# A minibinder against a DUF4157 domain-containing protein from Chloroflexota

Target sequence: MNLRQAEIDWLRARGLVDSEVVLSKVRLHAGGPFGVYLRLTNHSALTTGYHIWFRNMALRHSASLLVHELVHVGQYQRIGALRFLARYLAETIRRRGYSRAHSLEAPAYARQRLARAVIREHGGPAA

Starting binder: MEELLDELFEIAEEMLEESPDEDEGRRRRMLEVLKRLREEAKRTGDGEPFLALLVHFIAINSANR

Backbone model:
């Protein structure tokens, strides 16, 4: 499924996604075998290139989580799949597991916090 | 890409089989889901999402050894 136009408009109007991110290429997925994997590893979502995989349909509609994963789409777009995956792997091992301070995760969490503040003050994307 | 994915799936399955026996139910469910994902990768012909998933799996399981 694609981003809804209401989501695109909200992301752009609120400055929640970098302008160079090609939102029309983004594809969203929820549930299925990928969803079971995410549940078993206690993850809400995973970004693979222009694909965002959500554990379930409810999390697909979390606007702040969407903003978080779109940061990863931007990282993939800028540095490429190979460098993204290599950096993720190397730093995860160095930090001995998942960390919010991870160089690829910290910016995504920061943007997610901004999105939460925007949602509290102005609401999320239209339904 | 298919040969790389097959090797990475084999590594992931071996890592699960070698893990401690503290949660056999969870290990069995994870092995089952990896098998389904391996079949899905063959069916779609698009390996990039599955490569990324496998790197993610290997990273989190290697970091805790």
């Amino acid at each position: 499924m694609n981003l809804r136009q209401a989501e695109i408009d909200w992301l752009r109007a609120r400055g929640l996604v970098d302008s160079e991110v090609v939102l029309s290429k983004v594809r969203l997925h929820a549930g299925g075998p990928f969803g079971v994997y995410l549940r078993l590893t206690n993850h809400s979502a995973l970004t693979t290139g222009y694909h965002i995989w959500f554990r379930n349909m409810a999390l697909r509609h979390s606007a702040s989580l969407l903003v978080h994963e779109l940061v990863h789409v931007g990282q993939y777009q800028r540095i490429g799949a190979l460098r993204f995956l290599a950096r993720y792997l190397a730093e995860t091992i160095r930090r001995r597991g998942y960390s919010r301070a991870h160089s690829l995760e910290a910016p995504a969490y920061a943007r997610q916090r901004l999105a939460r503040a925007v949602i509290r003050e102005h609401g999320g994307p239209a339904a | 890409m298919e040969e790389l994915l097959d090797e990475l799936f084999e590594i992931a399955e071996e890592m699960l089989e070698e893990s401690p026996d503290e949660d056999e139910g969870r290990r069995r469910r994870m092995l089952e889901v990896l098998k389904r994902l391996r079949e899905e990768a063959k069916r779609t012909g698009d390996g990039e999402p599955f490569l990324a998933l496998l790197v993610h799996f290997i990273a989190i399981n290697s970091a805790n050894r």

Every structure and binding effect described here is computed, and none is measured.

## The aromatic patch and the Leu40 edge

Predicted affinity for the P49A/L53Q mutant goes down sharply. In the parent, here the starting binder, Pro49 rests against target Phe34 and Trp53, and Leu53 against Phe34 and Tyr37. The mutant has no reliable bound model. A smaller residue and a polar one probably cover these rings poorly, though their effects cannot be separated.

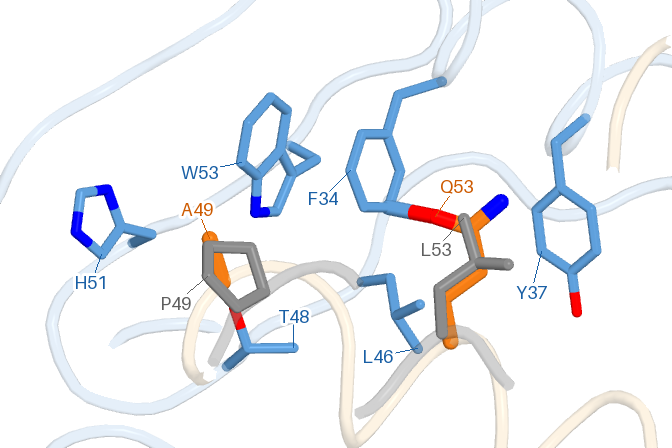
P49A and L53Q near target Phe34, Tyr37 and Trp53, with old side chains gray, new ones orange and target residues blue. Dashes in these pictures mark polar contacts in a single prediction; the text follows the consensus of the predictions, so the two can differ.

The combination P49E/A52W/N64Y seems to hurt predicted binding badly. The parent's Ala52 sits against target Thr48 and Leu85, while its Asn64 has no lasting contact. The mutant's placement is uncertain. Either a charge beside target Phe34 or a bulky indole in place of a methyl group could be responsible.

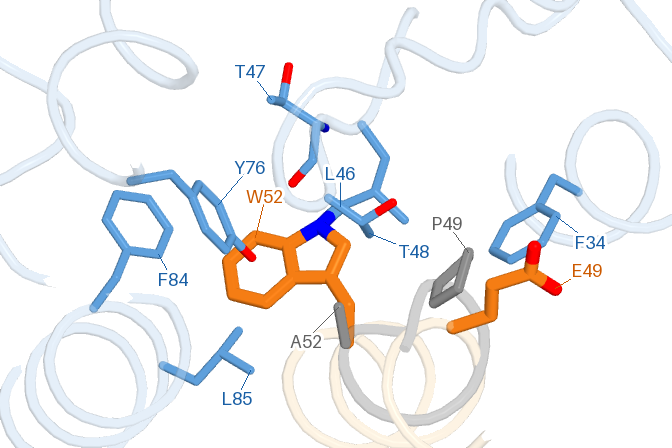
A52W and P49E near target Phe34, Thr48 and Leu85.

In a word, the prediction for R26K is neutral. Binder Arg26, on helix 2, hydrogen-bonds to the backbone of target Leu40, and lysine does the same. Either long, basic donor appears adequate, and the parent is unchanged.

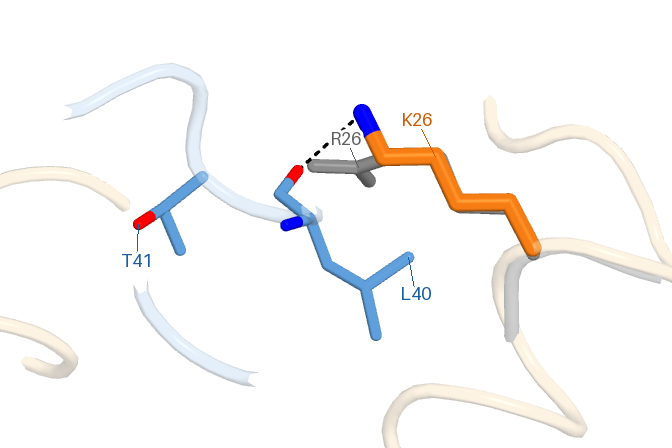
R26K beside target Leu40 and Thr41.

The computed effect of R29L/R36S/F57I is strongly unfavorable. In the parent, Arg29 lies against target Leu40, and Arg36 grazes Pro33 and Val36. Binder Phe57 meets target Tyr37 through both nonpolar contact and a backbone hydrogen bond. Losing that ring may matter, but with three mutations and no dependable bound structure, the cause stays open.

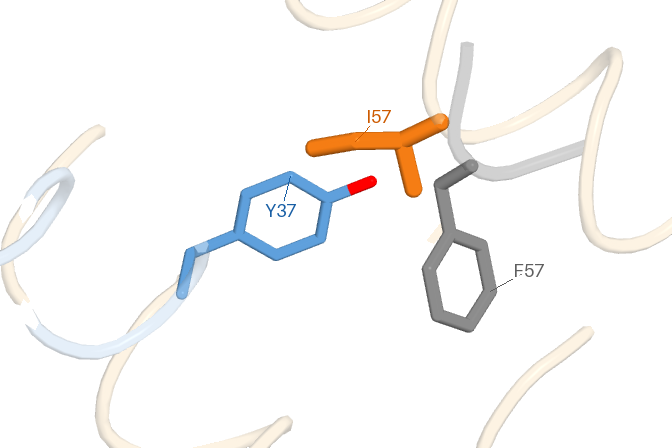
F57I beside target Tyr37.

Predicted affinity for the L53F mutant goes down. Phenylalanine keeps the nonpolar character that Leu53 presents to target Phe34 and Tyr37, yet the binding arrangement becomes uncertain. This suggests that shape matters here, with a branched side chain fitting better than a rigid ring.

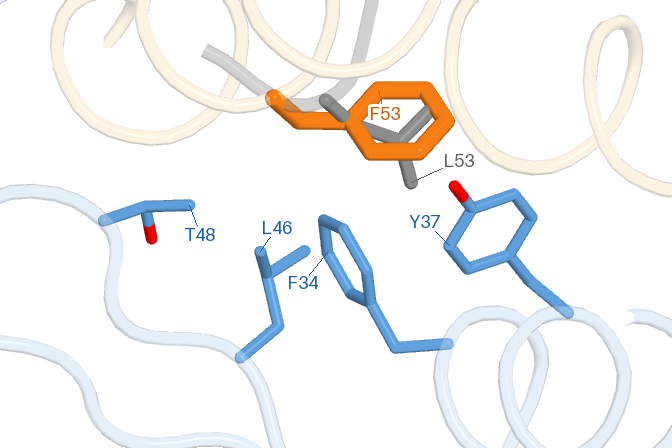
L53F among target Phe34, Tyr37, Leu46 and Thr48.

R26L seems to do great harm to modelled binding, and no clear complex emerges. Unlike arginine or lysine, a leucine side chain cannot donate a hydrogen bond to the backbone of target Leu40. That polar link probably helps to position the binder's helix 2.

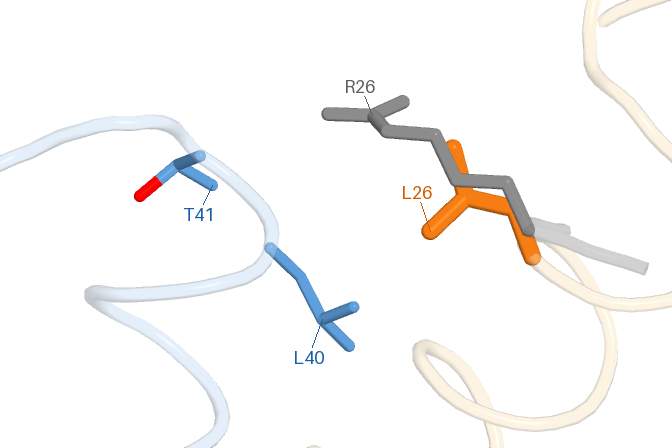
R26L next to target Leu40 and Thr41.

## Along the binder's helix 3

The one-word forecast for A63Q is neutral. Binder Ala63 touches target Thr92, Arg96 and Gly97, and glutamine keeps only the latter two. Binder Ala59 also loses target Tyr88 and Leu89, and binder Ser62 loses Ile93. This end of the helix appears tolerant of some rearrangement. The mutation is not kept.

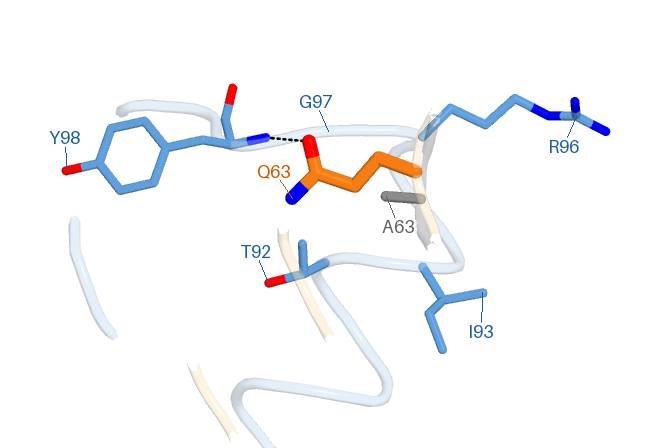
A63Q near target Thr92, Arg96 and Gly97.

H56Y has a strongly unfavorable predicted effect. The parent's His56 hydrogen-bonds to target Tyr37 and His43 and nestles against them, Leu46 and Tyr88. With tyrosine, the binder cannot be placed reliably. The larger ring probably crowds the site and cannot reproduce the imidazole's hydrogen-bond geometry.

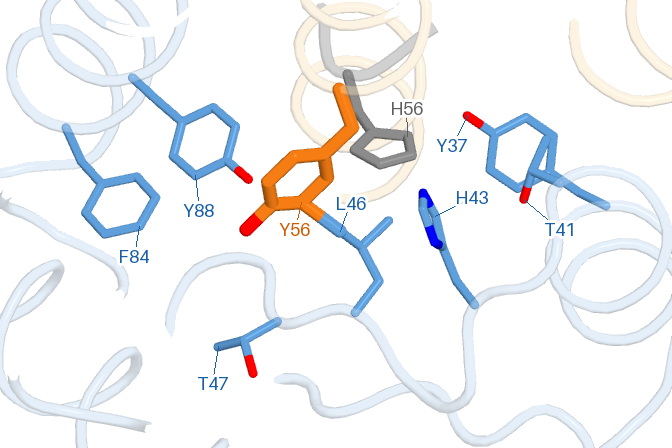
H56Y among target Tyr37, His43, Leu46 and Tyr88.

Predicted affinity for the A52N mutant falls steeply, and its bound position is unresolved. Asparagine adds both bulk and polarity where the alanine methyl meets target Thr48 and Leu85. The likeliest reading is a close fit with little spare room.

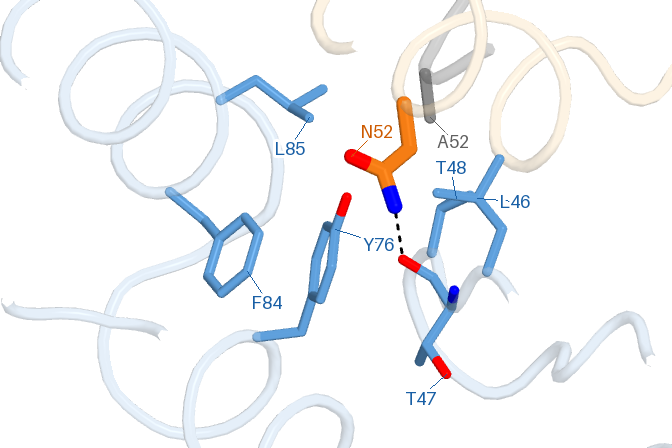
A52N near target Thr48 and Leu85.

E48I seems to help predicted binding. Binder Glu48 only brushes target Tyr76 and Ala81, whereas isoleucine settles against Ala81, plausibly a better partner for hydrocarbon than for a carboxylate. Elsewhere, binder Val55 gains target Leu89, while binder Val33, Ala59 and Ser62 lose target Tyr37, Tyr88 and Ile93, respectively. This mutant becomes the parent.

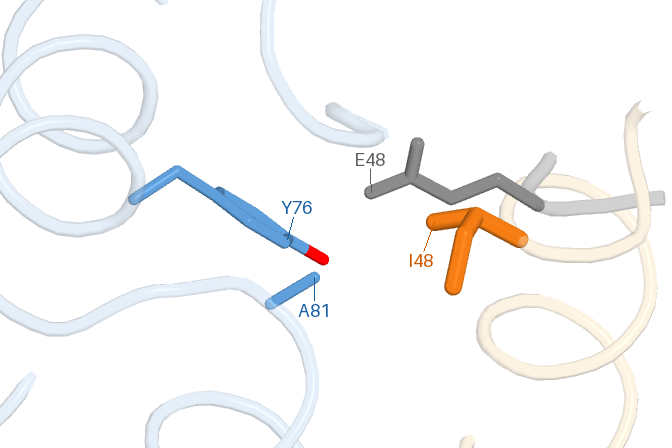
E48I beside target Tyr76 and Ala81.

## Around target Tyr37, His43 and Leu85

Summed up briefly, R26P/M30I/I60V is predicted to be much worse. The parent's Arg26 bonds to target Leu40, its Met30 lies across Tyr37 and Leu40, and its Ile60 meets Thr41. The mutant yields no trustworthy complex. Proline removes the side-chain donor and may distort helix 2, while the other mutations shorten nonpolar side chains, so any of them could contribute.

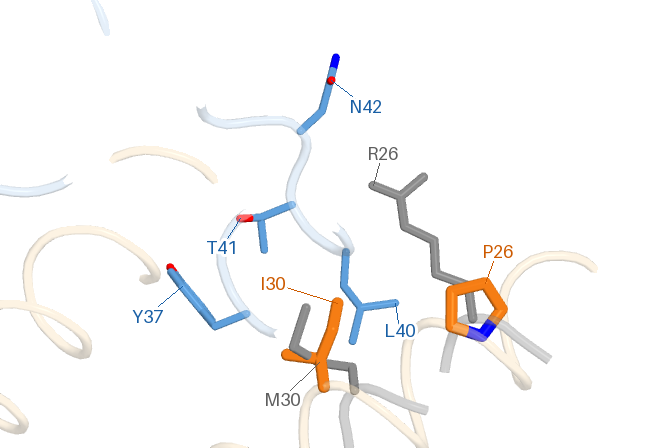
M30I and R26P near target Tyr37, Leu40 and Thr41.

The modelled effect of I60Y is unfavorable. Where isoleucine touches target Thr41, tyrosine leans on His43 instead. Binder Val33 also loses target Pro33, and binder Val55 loses Leu89. The large ring may shift the binder enough to loosen contacts farther away.

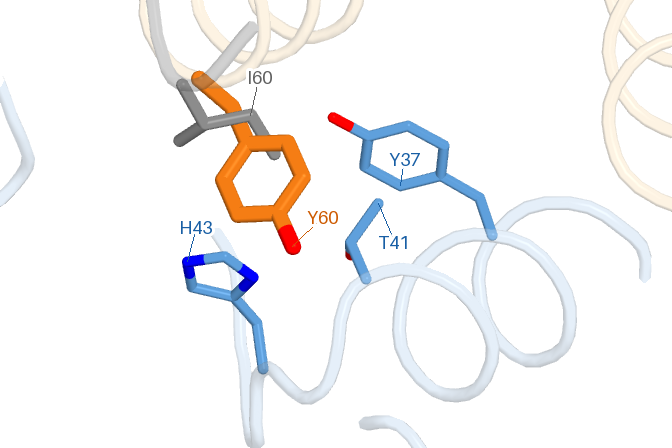
I60Y beside target Tyr37, Thr41 and His43.

Predicted affinity for the R36E/L54A/H56Q mutant drops a long way, leaving no well-defined complex. In the parent, Arg36 just reaches target Pro33, Leu54 has no regular target partner, and His56 bonds to Tyr37 and His43. Losing the imidazole is a plausible cause, given H56Y, although the charge reversal or a less stable binder fold could also matter.

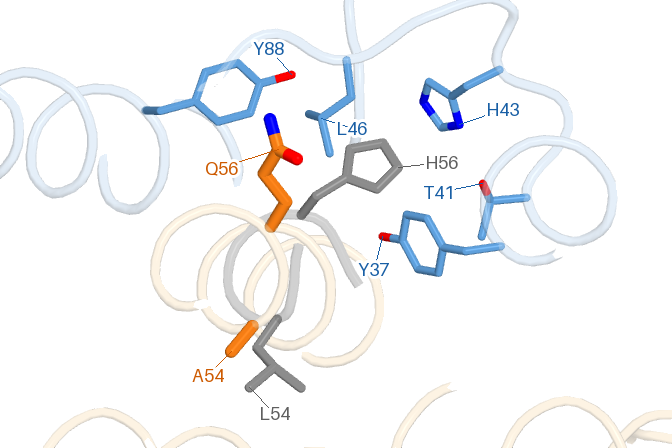
H56Q and L54A, with target Tyr37, His43, Leu46 and Tyr88.

R29V/L51F/L53Y seems very damaging to computed binding. The parent's Arg29 contacts target Leu40, its Leu51 contacts Leu85, and its Leu53 contacts Phe34 and Tyr37. Where the mutant sits is unclear. The result agrees with L53F in disfavoring a ring at binder position 53, but does not isolate that mutation.

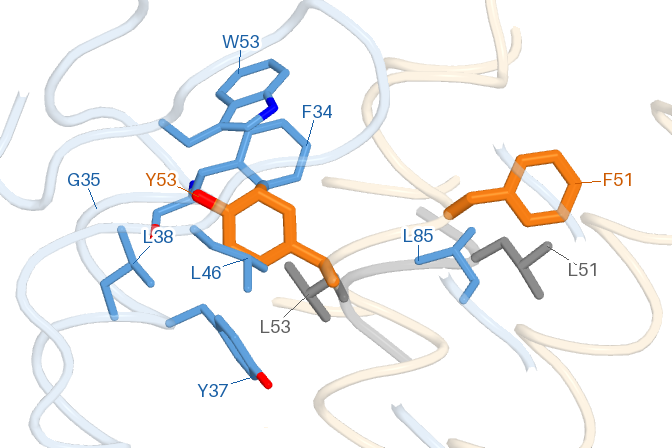
L53Y and L51F near target Phe34, Tyr37 and Leu85.

The short verdict on A52F/A59E is much worse, as predicted binding goes. Binder Phe52 keeps target Thr48 and Leu85 and adds Ala81 and Phe84. Binder Glu59 keeps Thr92, forms a hydrogen bond to it and reaches Tyr88. These added contacts do not explain the loss. Crowding at position 52 would fit the other mutants there, and partly burying a carboxylate may also be costly.

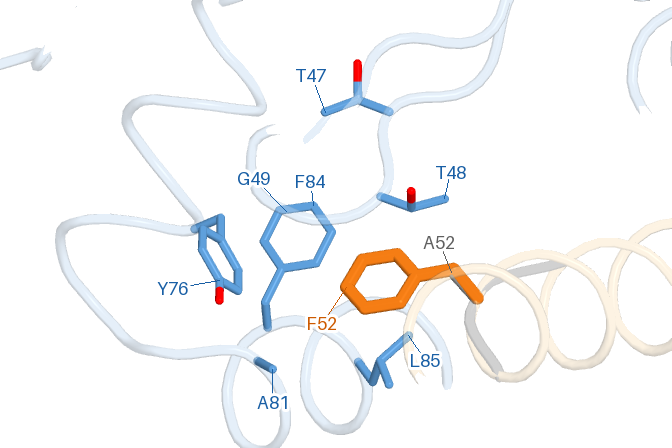
A52F among target Thr48, Ala81, Phe84 and Leu85.

M30S/I60E has a heavily unfavorable computed effect, with no settled binding arrangement. Serine is probably too short and polar to replace binder Met30 against target Tyr37 and Leu40. Glutamate puts a charge where binder Ile60 meets target Thr41. Both give up nonpolar surface, and the share of each is unknown.

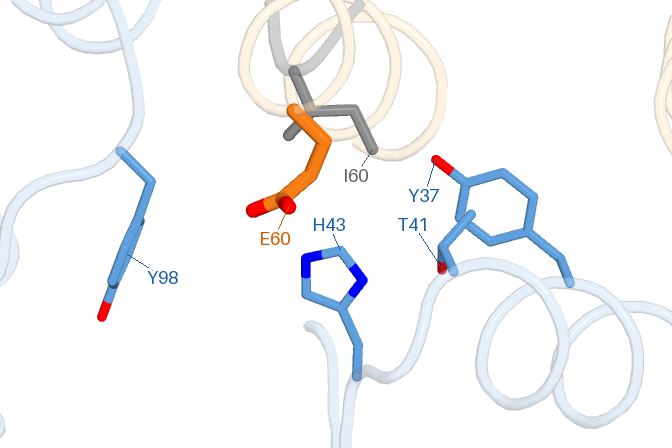
I60E near target Tyr37, Thr41 and His43.

## The Arg96 loop and the Leu40 edge

Predicted affinity for the A59S/S62I mutant goes up. Binder Ser59 touches target Thr92, as alanine does. The parent's Ser62 has no stable partner, but isoleucine reaches target Ile93, Arg96 and Gly97. Binder Leu53 also gains target Leu46, while binder Val55 loses Leu89. The new nonpolar contact at position 62 is a plausible explanation, though neither mutation is tested alone. Both pass into the parent.

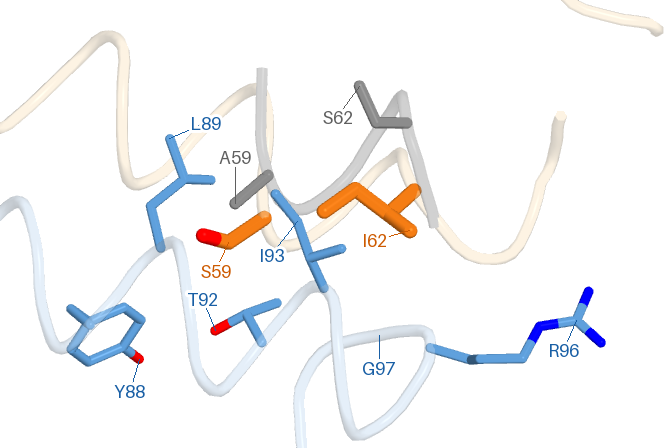
A59S and S62I near target Thr92, Ile93, Arg96 and Gly97.

E13K/R26K/R29K seems to benefit predicted binding. Binder position 13, on helix 1, has no consistent target contact before or after. Binder Lys26 preserves the hydrogen bond and contact with target Leu40. Binder Lys29 also stays against Leu40, but its positive charge lies close to target Arg39, and binder Phe50 loses target Phe34. The contacts do not account for the gain, and R26K alone is neutral in the earlier parent. All three mutations are kept.

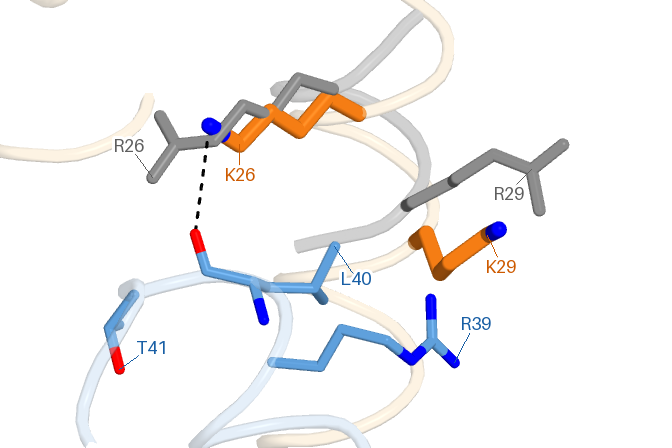
R26K and R29K beside target Arg39, Leu40 and Thr41.

## What the target wants from a binder

The best design carries E13K, R26K, R29K, E48I, A59S and S62I. It is predicted to bind far better than the starting binder, and its interface is modelled with confidence.

Final binder: MEELLDELFEIAKEMLEESPDEDEGKRRKMLEVLKRLREEAKRTGDGIPFLALLVHFISINIANR

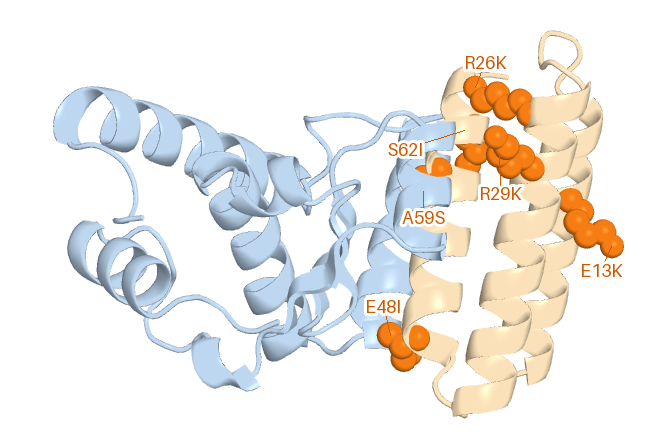
The final complex, with the target pale blue, the binder pale orange and side chains that differ from the start as orange spheres.

The predictions favor a largely nonpolar face with a few well-placed hydrogen bonds. At its center, binder His56 bonds to target Tyr37 and lies against His43 and Leu46. Binder Leu53 fits against target Phe34 and Tyr37, and the small Ala52 against Thr48 and Leu85. On helix 2, position 26 needs a long donor, lysine or arginine, for the backbone of target Leu40.

Binder Pro49, Met30, Leu51 and Phe57 cover target Phe34, Tyr37, Leu40 and Leu85 between them. They look worth keeping, although they are only ever changed in combination. Isoleucine is favored at binder position 48 against target Ala81, at 60 against Thr41 and His43, and, together with Ser59, at 62 against Ile93 and the Arg96 loop.

The predictions argue against enlarging Ala52, replacing His56, putting phenylalanine or tyrosine at position 53 or tyrosine at 60, and removing the donor at 26. Glutamate at 49, 59 or 60 appears only in combinations predicted to bind much more weakly. Overall, they favor preserving the close-fitting center and adding aliphatic contact toward the ends of helix 3.